Engineer: The most striking feature of this site is a glutamate on a strand of the target, which receives both a salt bridge and a hydrogen bond from the starting binder. The target is a SAM-dependent methyltransferase, an enzyme that moves a methyl group from S-adenosylmethionine to a substrate, and the chain here may be only one domain of it. The binder is a nanobody.

Target sequence: MTVTNPVGAAPSEVPGAARQRVRLTPRLRAVLAAVPAADSVADIGAGGGQVALALRERGLEVIATELTEAGHALLPPELDRRCGDGLQGLVPGEVEGAVLAGLGGHSIIRILTRSPAVVASLAWLVLQPQQHSEALEQWLSDANYRVEQRSGVMERGRSYTVLRARPPA
Starting binder sequence: QVQLQESGGGLVQAGGSLRLSCAASGSSISSLNMGWYRQAPGKLRELVAAITSGGRTRYADSVKGRFTISRDNAKNTVYLQMNSLKAEDTAVYYCNARDLSGVPTQHYWGQGTQVTVSS

How should I read the site?

Analyst: Both chains are numbered sequentially as shown, so the nanobody numbers follow no antibody scheme. Structures and binding effects alike are calculated here; none has been measured. The glutamate is target Glu61, and binder Arg98 and Asn33 reach it in the starting model. Acid recurs around it: target Asp39, Glu78, Asp80, Glu94 and Glu96 also line the interface. Beside them, the target loop at Val91, Pro92 and Gly93 meets the binder's framework residues Tyr37 and Leu47. Each design is compared with the best one so far, the parent.

Engineer: Take three substitutions made together: p.Thr52Asn in CDR2, with p.Gly102Met and p.Pro104Ser in CDR3. How does that design fare?

Analyst: The triple design is predicted to be strongly deleterious, so the parent stays. In the parent, Thr52 packs against target Asp39, while Gly102 and Pro104 only graze the target near Glu78. The model finds no reliable placement for the variant, so its own contacts are unknown. Methionine is much bulkier than glycine and may crowd the site, but nothing here separates the three effects.

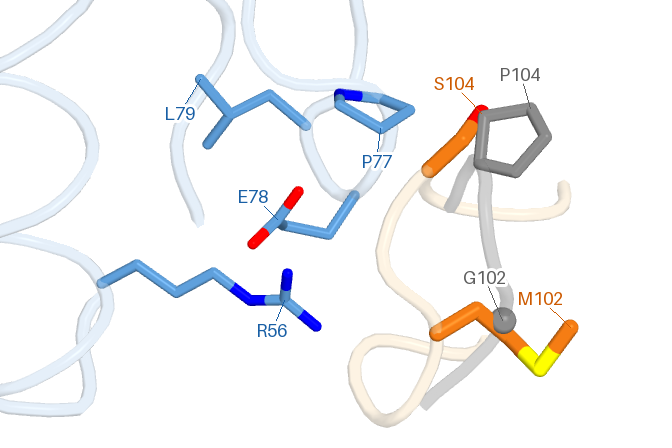
Old side chains are gray, new ones orange and target residues blue: p.Gly102Met and p.Pro104Ser near target Arg56, Pro77, Glu78 and Leu79. Each close-up shows one of several predicted models, with close polar atoms joined by dashes; the discussion ignores those that don't recur across predictions.

Engineer: What about p.Arg98Tyr alone, in CDR3?

Analyst: It is predicted to be deleterious, and the parent is kept. Arg98 packs on target Glu61 and forms a salt bridge with it. Tyrosine brings an aromatic ring but no positive charge, which probably costs that pairing. The variant's pose is too uncertain to show what tyrosine touches instead.

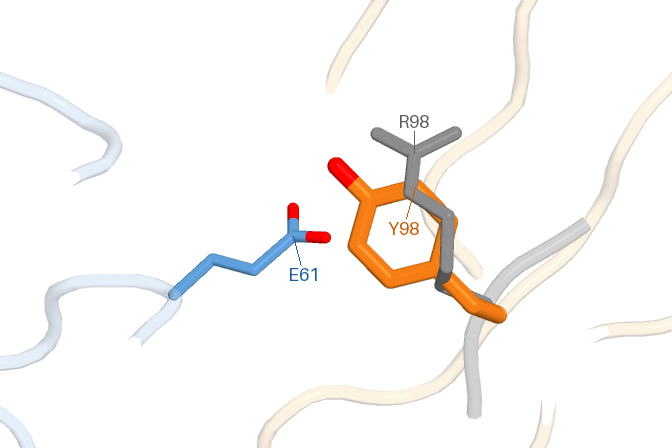
p.Arg98Tyr beside target Glu61, with the variant laid onto the parent's pose.

Engineer: And p.Arg98Leu at the same position?

Analyst: The calculation strongly disfavors this one, a heavier penalty than tyrosine drew, and the parent is unchanged. The same salt bridge to target Glu61 is at stake. Leucine is neither charged nor polar, so it likely leaves the glutamate without a partner. Again, no dependable pose emerges for the variant.

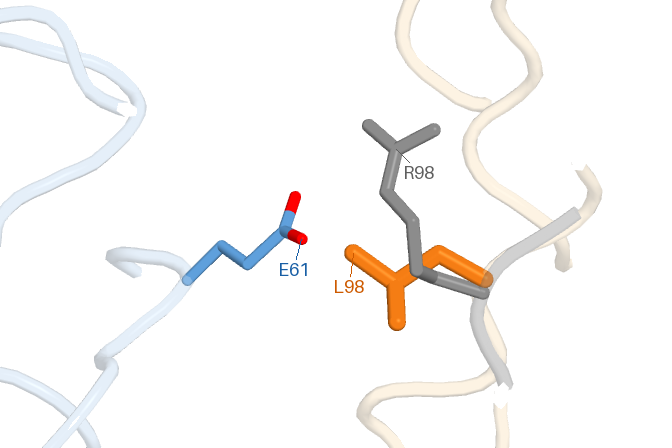
p.Arg98Leu beside target Glu61, with the variant laid onto the parent's pose.

Engineer: Moving to CDR2, how does p.Arg58Tyr do?

Analyst: It is predicted to destabilize the complex severely, so the parent carries on. The side chain of Arg58 hydrogen-bonds to the backbone of target Gly93 and Glu94, and it also packs on target Glu96. Tyrosine can still hydrogen-bond, but it lacks the positive charge that presumably suits this acidic loop. Its actual contacts remain unresolved.

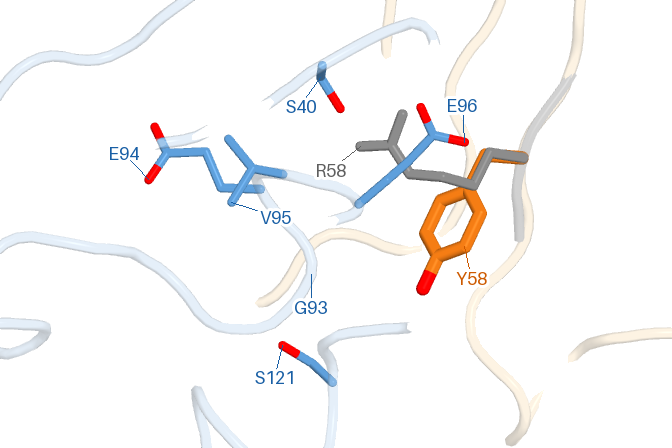
p.Arg58Tyr near target Ser40, Gly93, Glu94, Val95 and Glu96, laid onto the parent's pose.

Engineer: Next, a combination: p.Thr52Ser and p.Arg58Ile in CDR2, with p.Arg98Asn in CDR3.

Analyst: Strongly deleterious, by prediction, and not carried forward. The parent's Thr52 packs on target Asp39, Arg58 holds the loop at target Gly93 and Glu94, and Arg98 pairs with target Glu61. Two arginines disappear at once, so lost positive charge against an acidic surface is a likely factor. The share owed to each substitution can't be assigned, and the variant has no trustworthy pose.

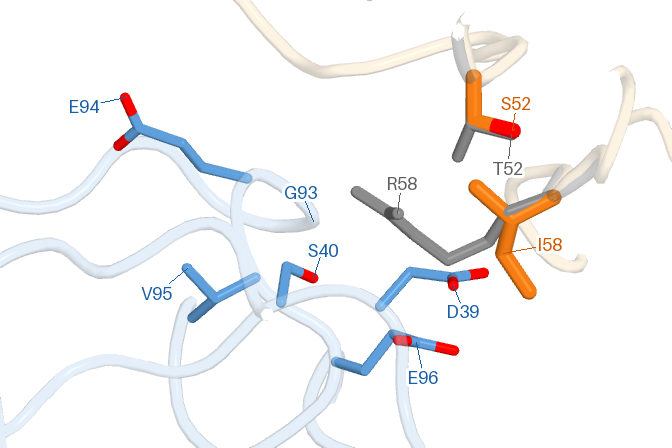
p.Thr52Ser and p.Arg58Ile near target Asp39, Ser40, Gly93, Glu94, Val95 and Glu96, laid onto the parent's pose.

Engineer: What does p.Val103Phe do in CDR3?

Analyst: This substitution is strongly disfavored by the calculation, leaving the parent in place. Val103 packs on target Glu78. Phenylalanine is much larger, and the likeliest reading is that the space there doesn't accommodate it. With no settled pose for the variant, that remains an inference.

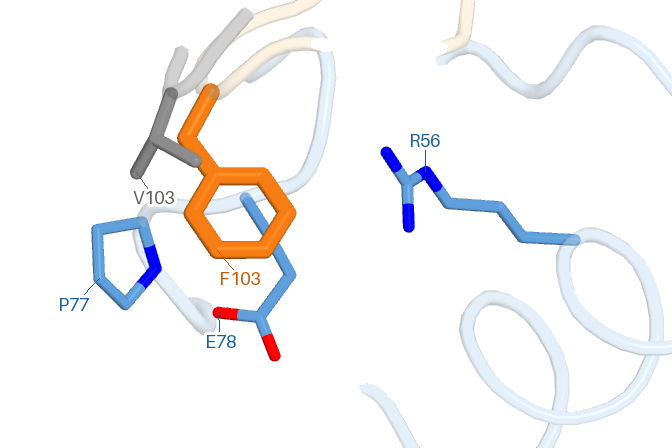
p.Val103Phe near target Arg56, Pro77 and Glu78.

Engineer: Then p.Val103Leu, a smaller enlargement?

Analyst: It is predicted to be neutral, and the parent is retained. Leucine packs on target Glu78 just as valine does. One modest, greasy side chain replaces another, which plausibly explains why so little changes.

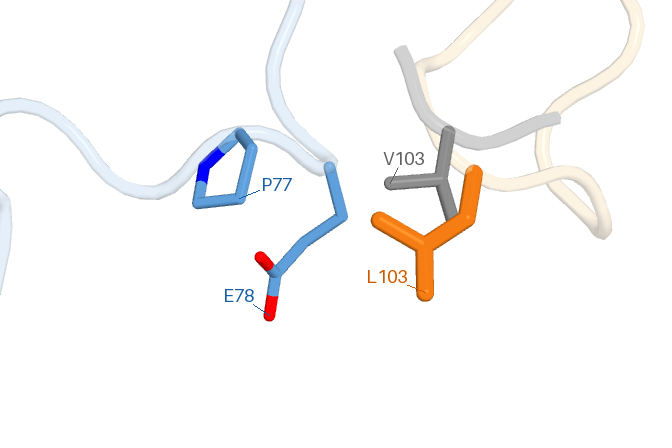
p.Val103Leu near target Pro77 and Glu78.

Engineer: How about p.Ile29Val in CDR1?

Analyst: This design is predicted to be beneficial, and it becomes the new parent. The contacts don't explain why: neither isoleucine nor valine at position 29 keeps a steady contact with the target.

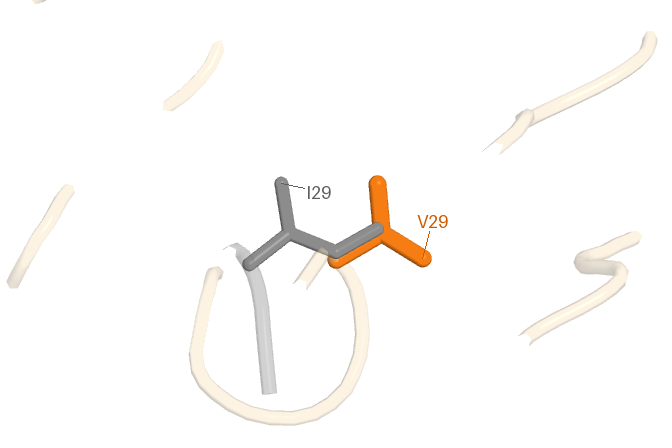
p.Ile29Val, with no target residue close enough to be drawn.

Engineer: With Val29 in place, what becomes of p.Arg98Tyr?

Analyst: It is again predicted to be deleterious, so the Val29 parent stands. This time there is a pose to inspect, and the binder sits differently in it. Tyr98 hydrogen-bonds to the backbone of target Gly93 and Glu94 and packs on Glu94, whereas the parent's Arg98 pairs with target Glu61. New contacts evidently don't make up the difference, perhaps because tyrosine can't replace the salt bridge.

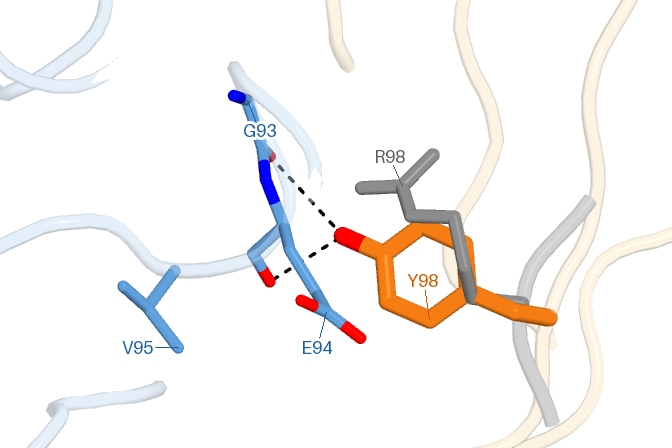
p.Arg98Tyr near target Gly93, Glu94 and Val95, with the old binder laid onto the new pose.

Engineer: Consider p.Asn33Gly in CDR1, p.Arg58Ala in CDR2 and p.Leu100Val in CDR3, all together.

Analyst: The prediction is strongly deleterious, and the parent remains. Asn33 hydrogen-bonds to target Glu61, Leu100 packs on that same glutamate, and Arg58 grips the target's Gly93-Glu94 backbone. All three side chains shrink, and two lose their polar groups, so weaker contact is a reasonable guess. No confident structure supports it, and the three can't be ranked.

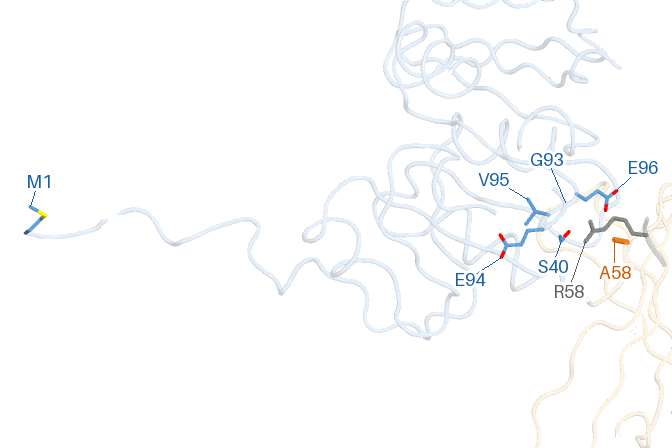
p.Arg58Ala near target Met1, Ser40, Gly93, Glu94, Val95 and Glu96.

Engineer: What of p.Arg56Val in CDR2?

Analyst: A large destabilization is predicted, so nothing is carried forward. Binder Arg56 packs on target Asp39 and forms a salt bridge with it. Valine is uncharged and shorter, so that bridge is presumably lost. The variant's pose is too unsure to confirm it.

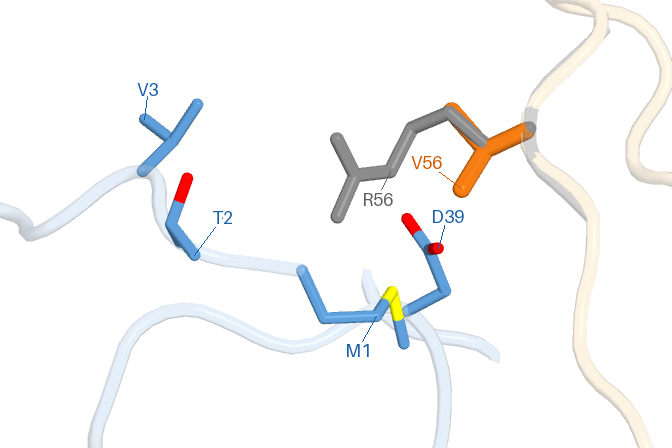
p.Arg56Val near target Met1, Thr2, Val3 and Asp39, laid onto the parent's pose.

Engineer: Another trio: p.Asn33Leu in CDR1, p.Arg58Lys in CDR2 and p.Arg98Gln in CDR3.

Analyst: The calculation strongly disfavors it, and the parent holds. Asn33 and Arg98 both engage target Glu61, and here they become a nonpolar residue and an uncharged one, which probably hurts. Lysine keeps the positive charge at position 58, but whether it could serve in arginine's place is hidden by the other two substitutions. The pose is unresolved.

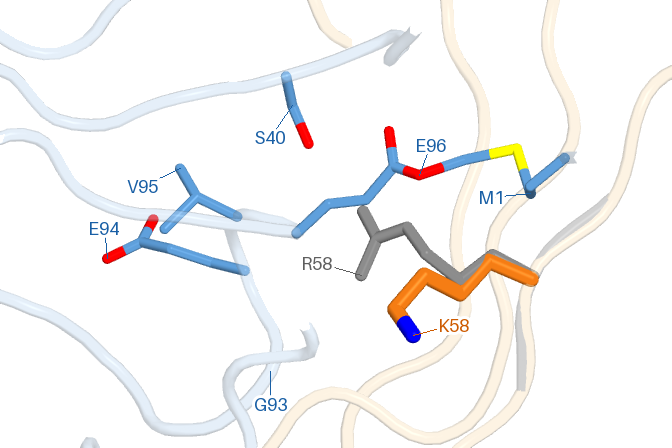
p.Arg58Lys near target Met1, Ser40, Gly93, Glu94, Val95 and Glu96, laid onto the parent's pose.

Engineer: Now p.Gln106Arg, late in CDR3?

Analyst: It is predicted to be strongly beneficial and becomes the parent, alongside Val29. Position 106 has no steady contact with the target before or after the substitution, so the contacts offer no explanation for the gain.

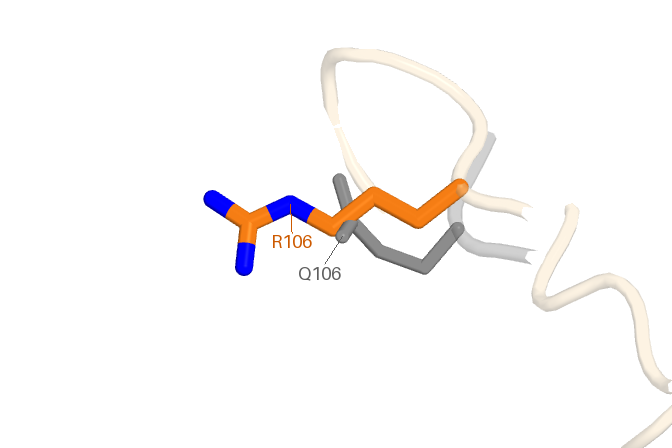
p.Gln106Arg, with no target residue close enough to be drawn.

Engineer: On that parent, how does p.Asn33His behave?

Analyst: It is predicted to be strongly deleterious, and the parent is kept. Asn33 hydrogen-bonds to target Glu61. Histidine is polar too, so its greater bulk may be the trouble, although the variant gives no pose reliable enough to check.

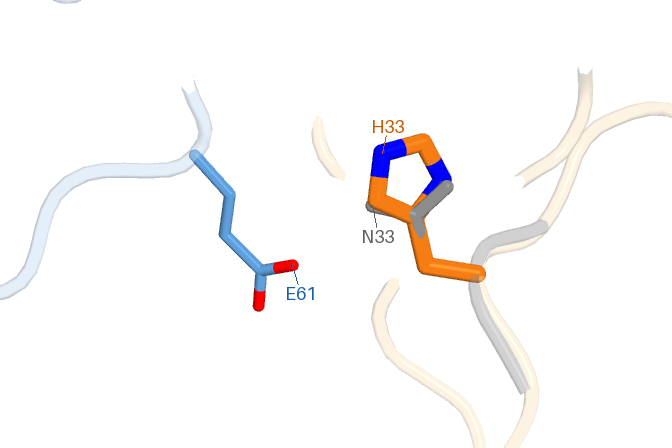
p.Asn33His beside target Glu61, laid onto the parent's pose.

Engineer: And p.Arg98Asn, this time by itself?

Analyst: Severe destabilization is predicted, leaving the parent as it was. Arg98 forms a salt bridge with target Glu61. Asparagine is polar but short and uncharged, so polarity alone appears not to be enough here. Its contacts can't be read with confidence.

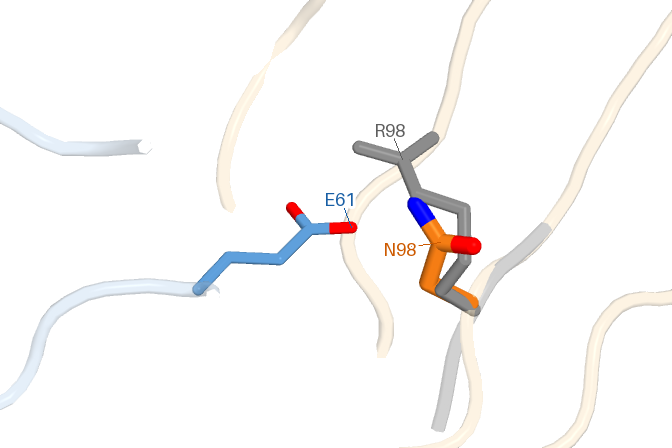
p.Arg98Asn beside target Glu61, laid onto the parent's pose.

Engineer: Three CDR3 substitutions at once: p.Gly102Phe, p.Val103Ala and p.Thr105Ser.

Analyst: The design is predicted to be beneficial and becomes the parent. Phe102, like Gly102, only brushes target Arg56, and Ala103 still packs on target Glu78. Ser105 gives up threonine's hydrogen bonds to target Arg56 and the Glu78 backbone, and Leu100 loses its backbone hydrogen bond to target Arg56. Meanwhile Arg98 gains a salt bridge with target Glu94, though it also comes near the like charge of target Arg82. That extra acidic partner may outweigh the losses, but no single substitution can claim the gain.

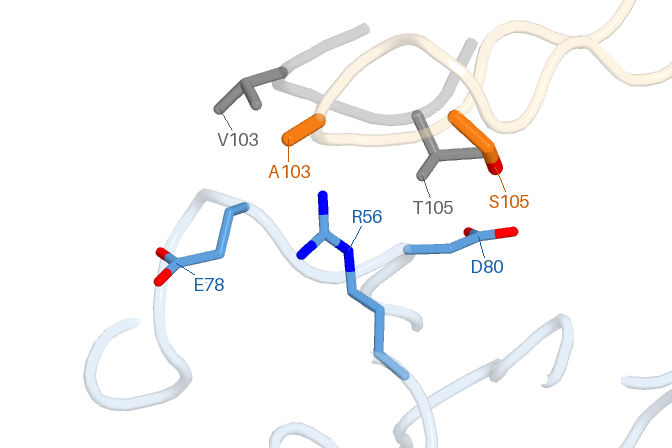
p.Val103Ala and p.Thr105Ser near target Arg56, Glu78 and Asp80.

Engineer: Does p.Asn33Tyr fare any differently from histidine there?

Analyst: No, it too is predicted to be strongly deleterious, and the parent stays. The hydrogen bond from Asn33 to target Glu61 is again the contact at risk. Tyrosine is polar but far larger, which fits the idea that room is limited. The pose is uncertain.

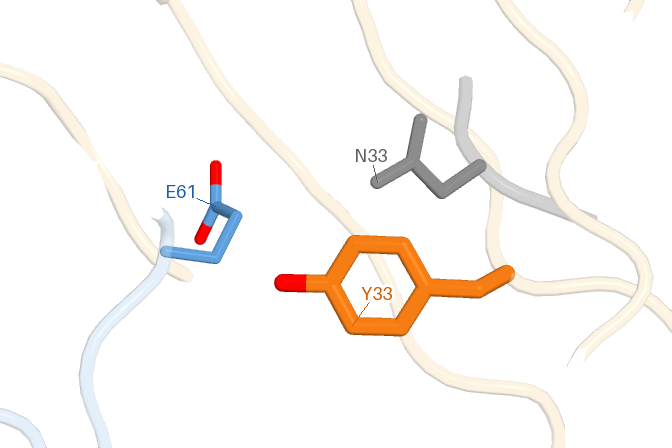
p.Asn33Tyr beside target Glu61.

Engineer: And p.Arg56Glu in CDR2 with p.Phe102Ile and p.Pro104Ile in CDR3?

Analyst: This design is strongly disfavored by the calculation and is not adopted. In the parent, binder Arg56 bridges to target Asp39, Pro104 packs on target Glu78, and Phe102 lies at the edge near target Arg56. Glutamate would set negative against negative at Asp39, a likely source of harm, but the two isoleucines can't be excluded. No firm pose is available.

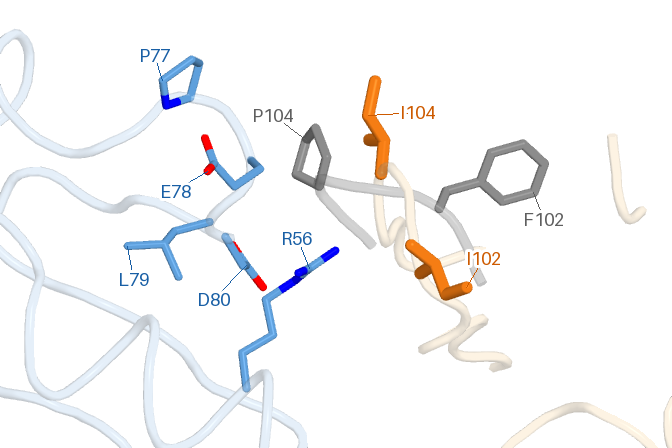
p.Phe102Ile and p.Pro104Ile near target Arg56, Pro77, Glu78, Leu79 and Asp80, laid onto the parent's pose.

Engineer: Which design stands as the best overall?

Analyst: The one that gained p.Gly102Phe, p.Val103Ala and p.Thr105Ser, on top of p.Ile29Val and p.Gln106Arg. It is strongly favored over the starting binder by the calculation, with a confidently predicted interface.

Final binder sequence: QVQLQESGGGLVQAGGSLRLSCAASGSSVSSLNMGWYRQAPGKLRELVAAITSGGRTRYADSVKGRFTISRDNAKNTVYLQMNSLKAEDTAVYYCNARDLSFAPSRHYWGQGTQVTVSS

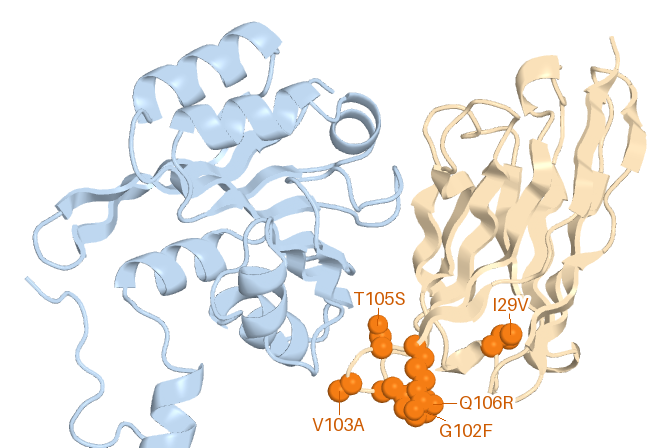
The whole final complex, with the target pale blue, the binder pale orange, and the side chains that differ from the start shown as orange spheres.

Engineer: So what does this target want from a binder?

Analyst: The predictions favor positive charge against its acidic surface, above all arginine at binder positions 98 and 56. At 98, tyrosine, leucine and asparagine each lose out on their own. At 56, valine does too, and glutamate fails in company. Arginine is also favored at 58, where tyrosine alone is strongly disfavored; lysine there is untested by itself. Position 33 favors asparagine, small and polar, facing target Glu61, and the larger histidine and tyrosine are best avoided.

At 103, a small or medium nonpolar side chain suits target Glu78: valine and leucine score alike, alanine appears in a favored combination, and phenylalanine is disfavored. Positions 52, 100 and 104 touch the target, but their substitutions were only tried in groups, so keeping threonine, leucine and proline is the cautious choice. Valine at 29 and arginine at 106 are favored for reasons the contacts don't reveal, a reminder that a useful substitution need not touch the target.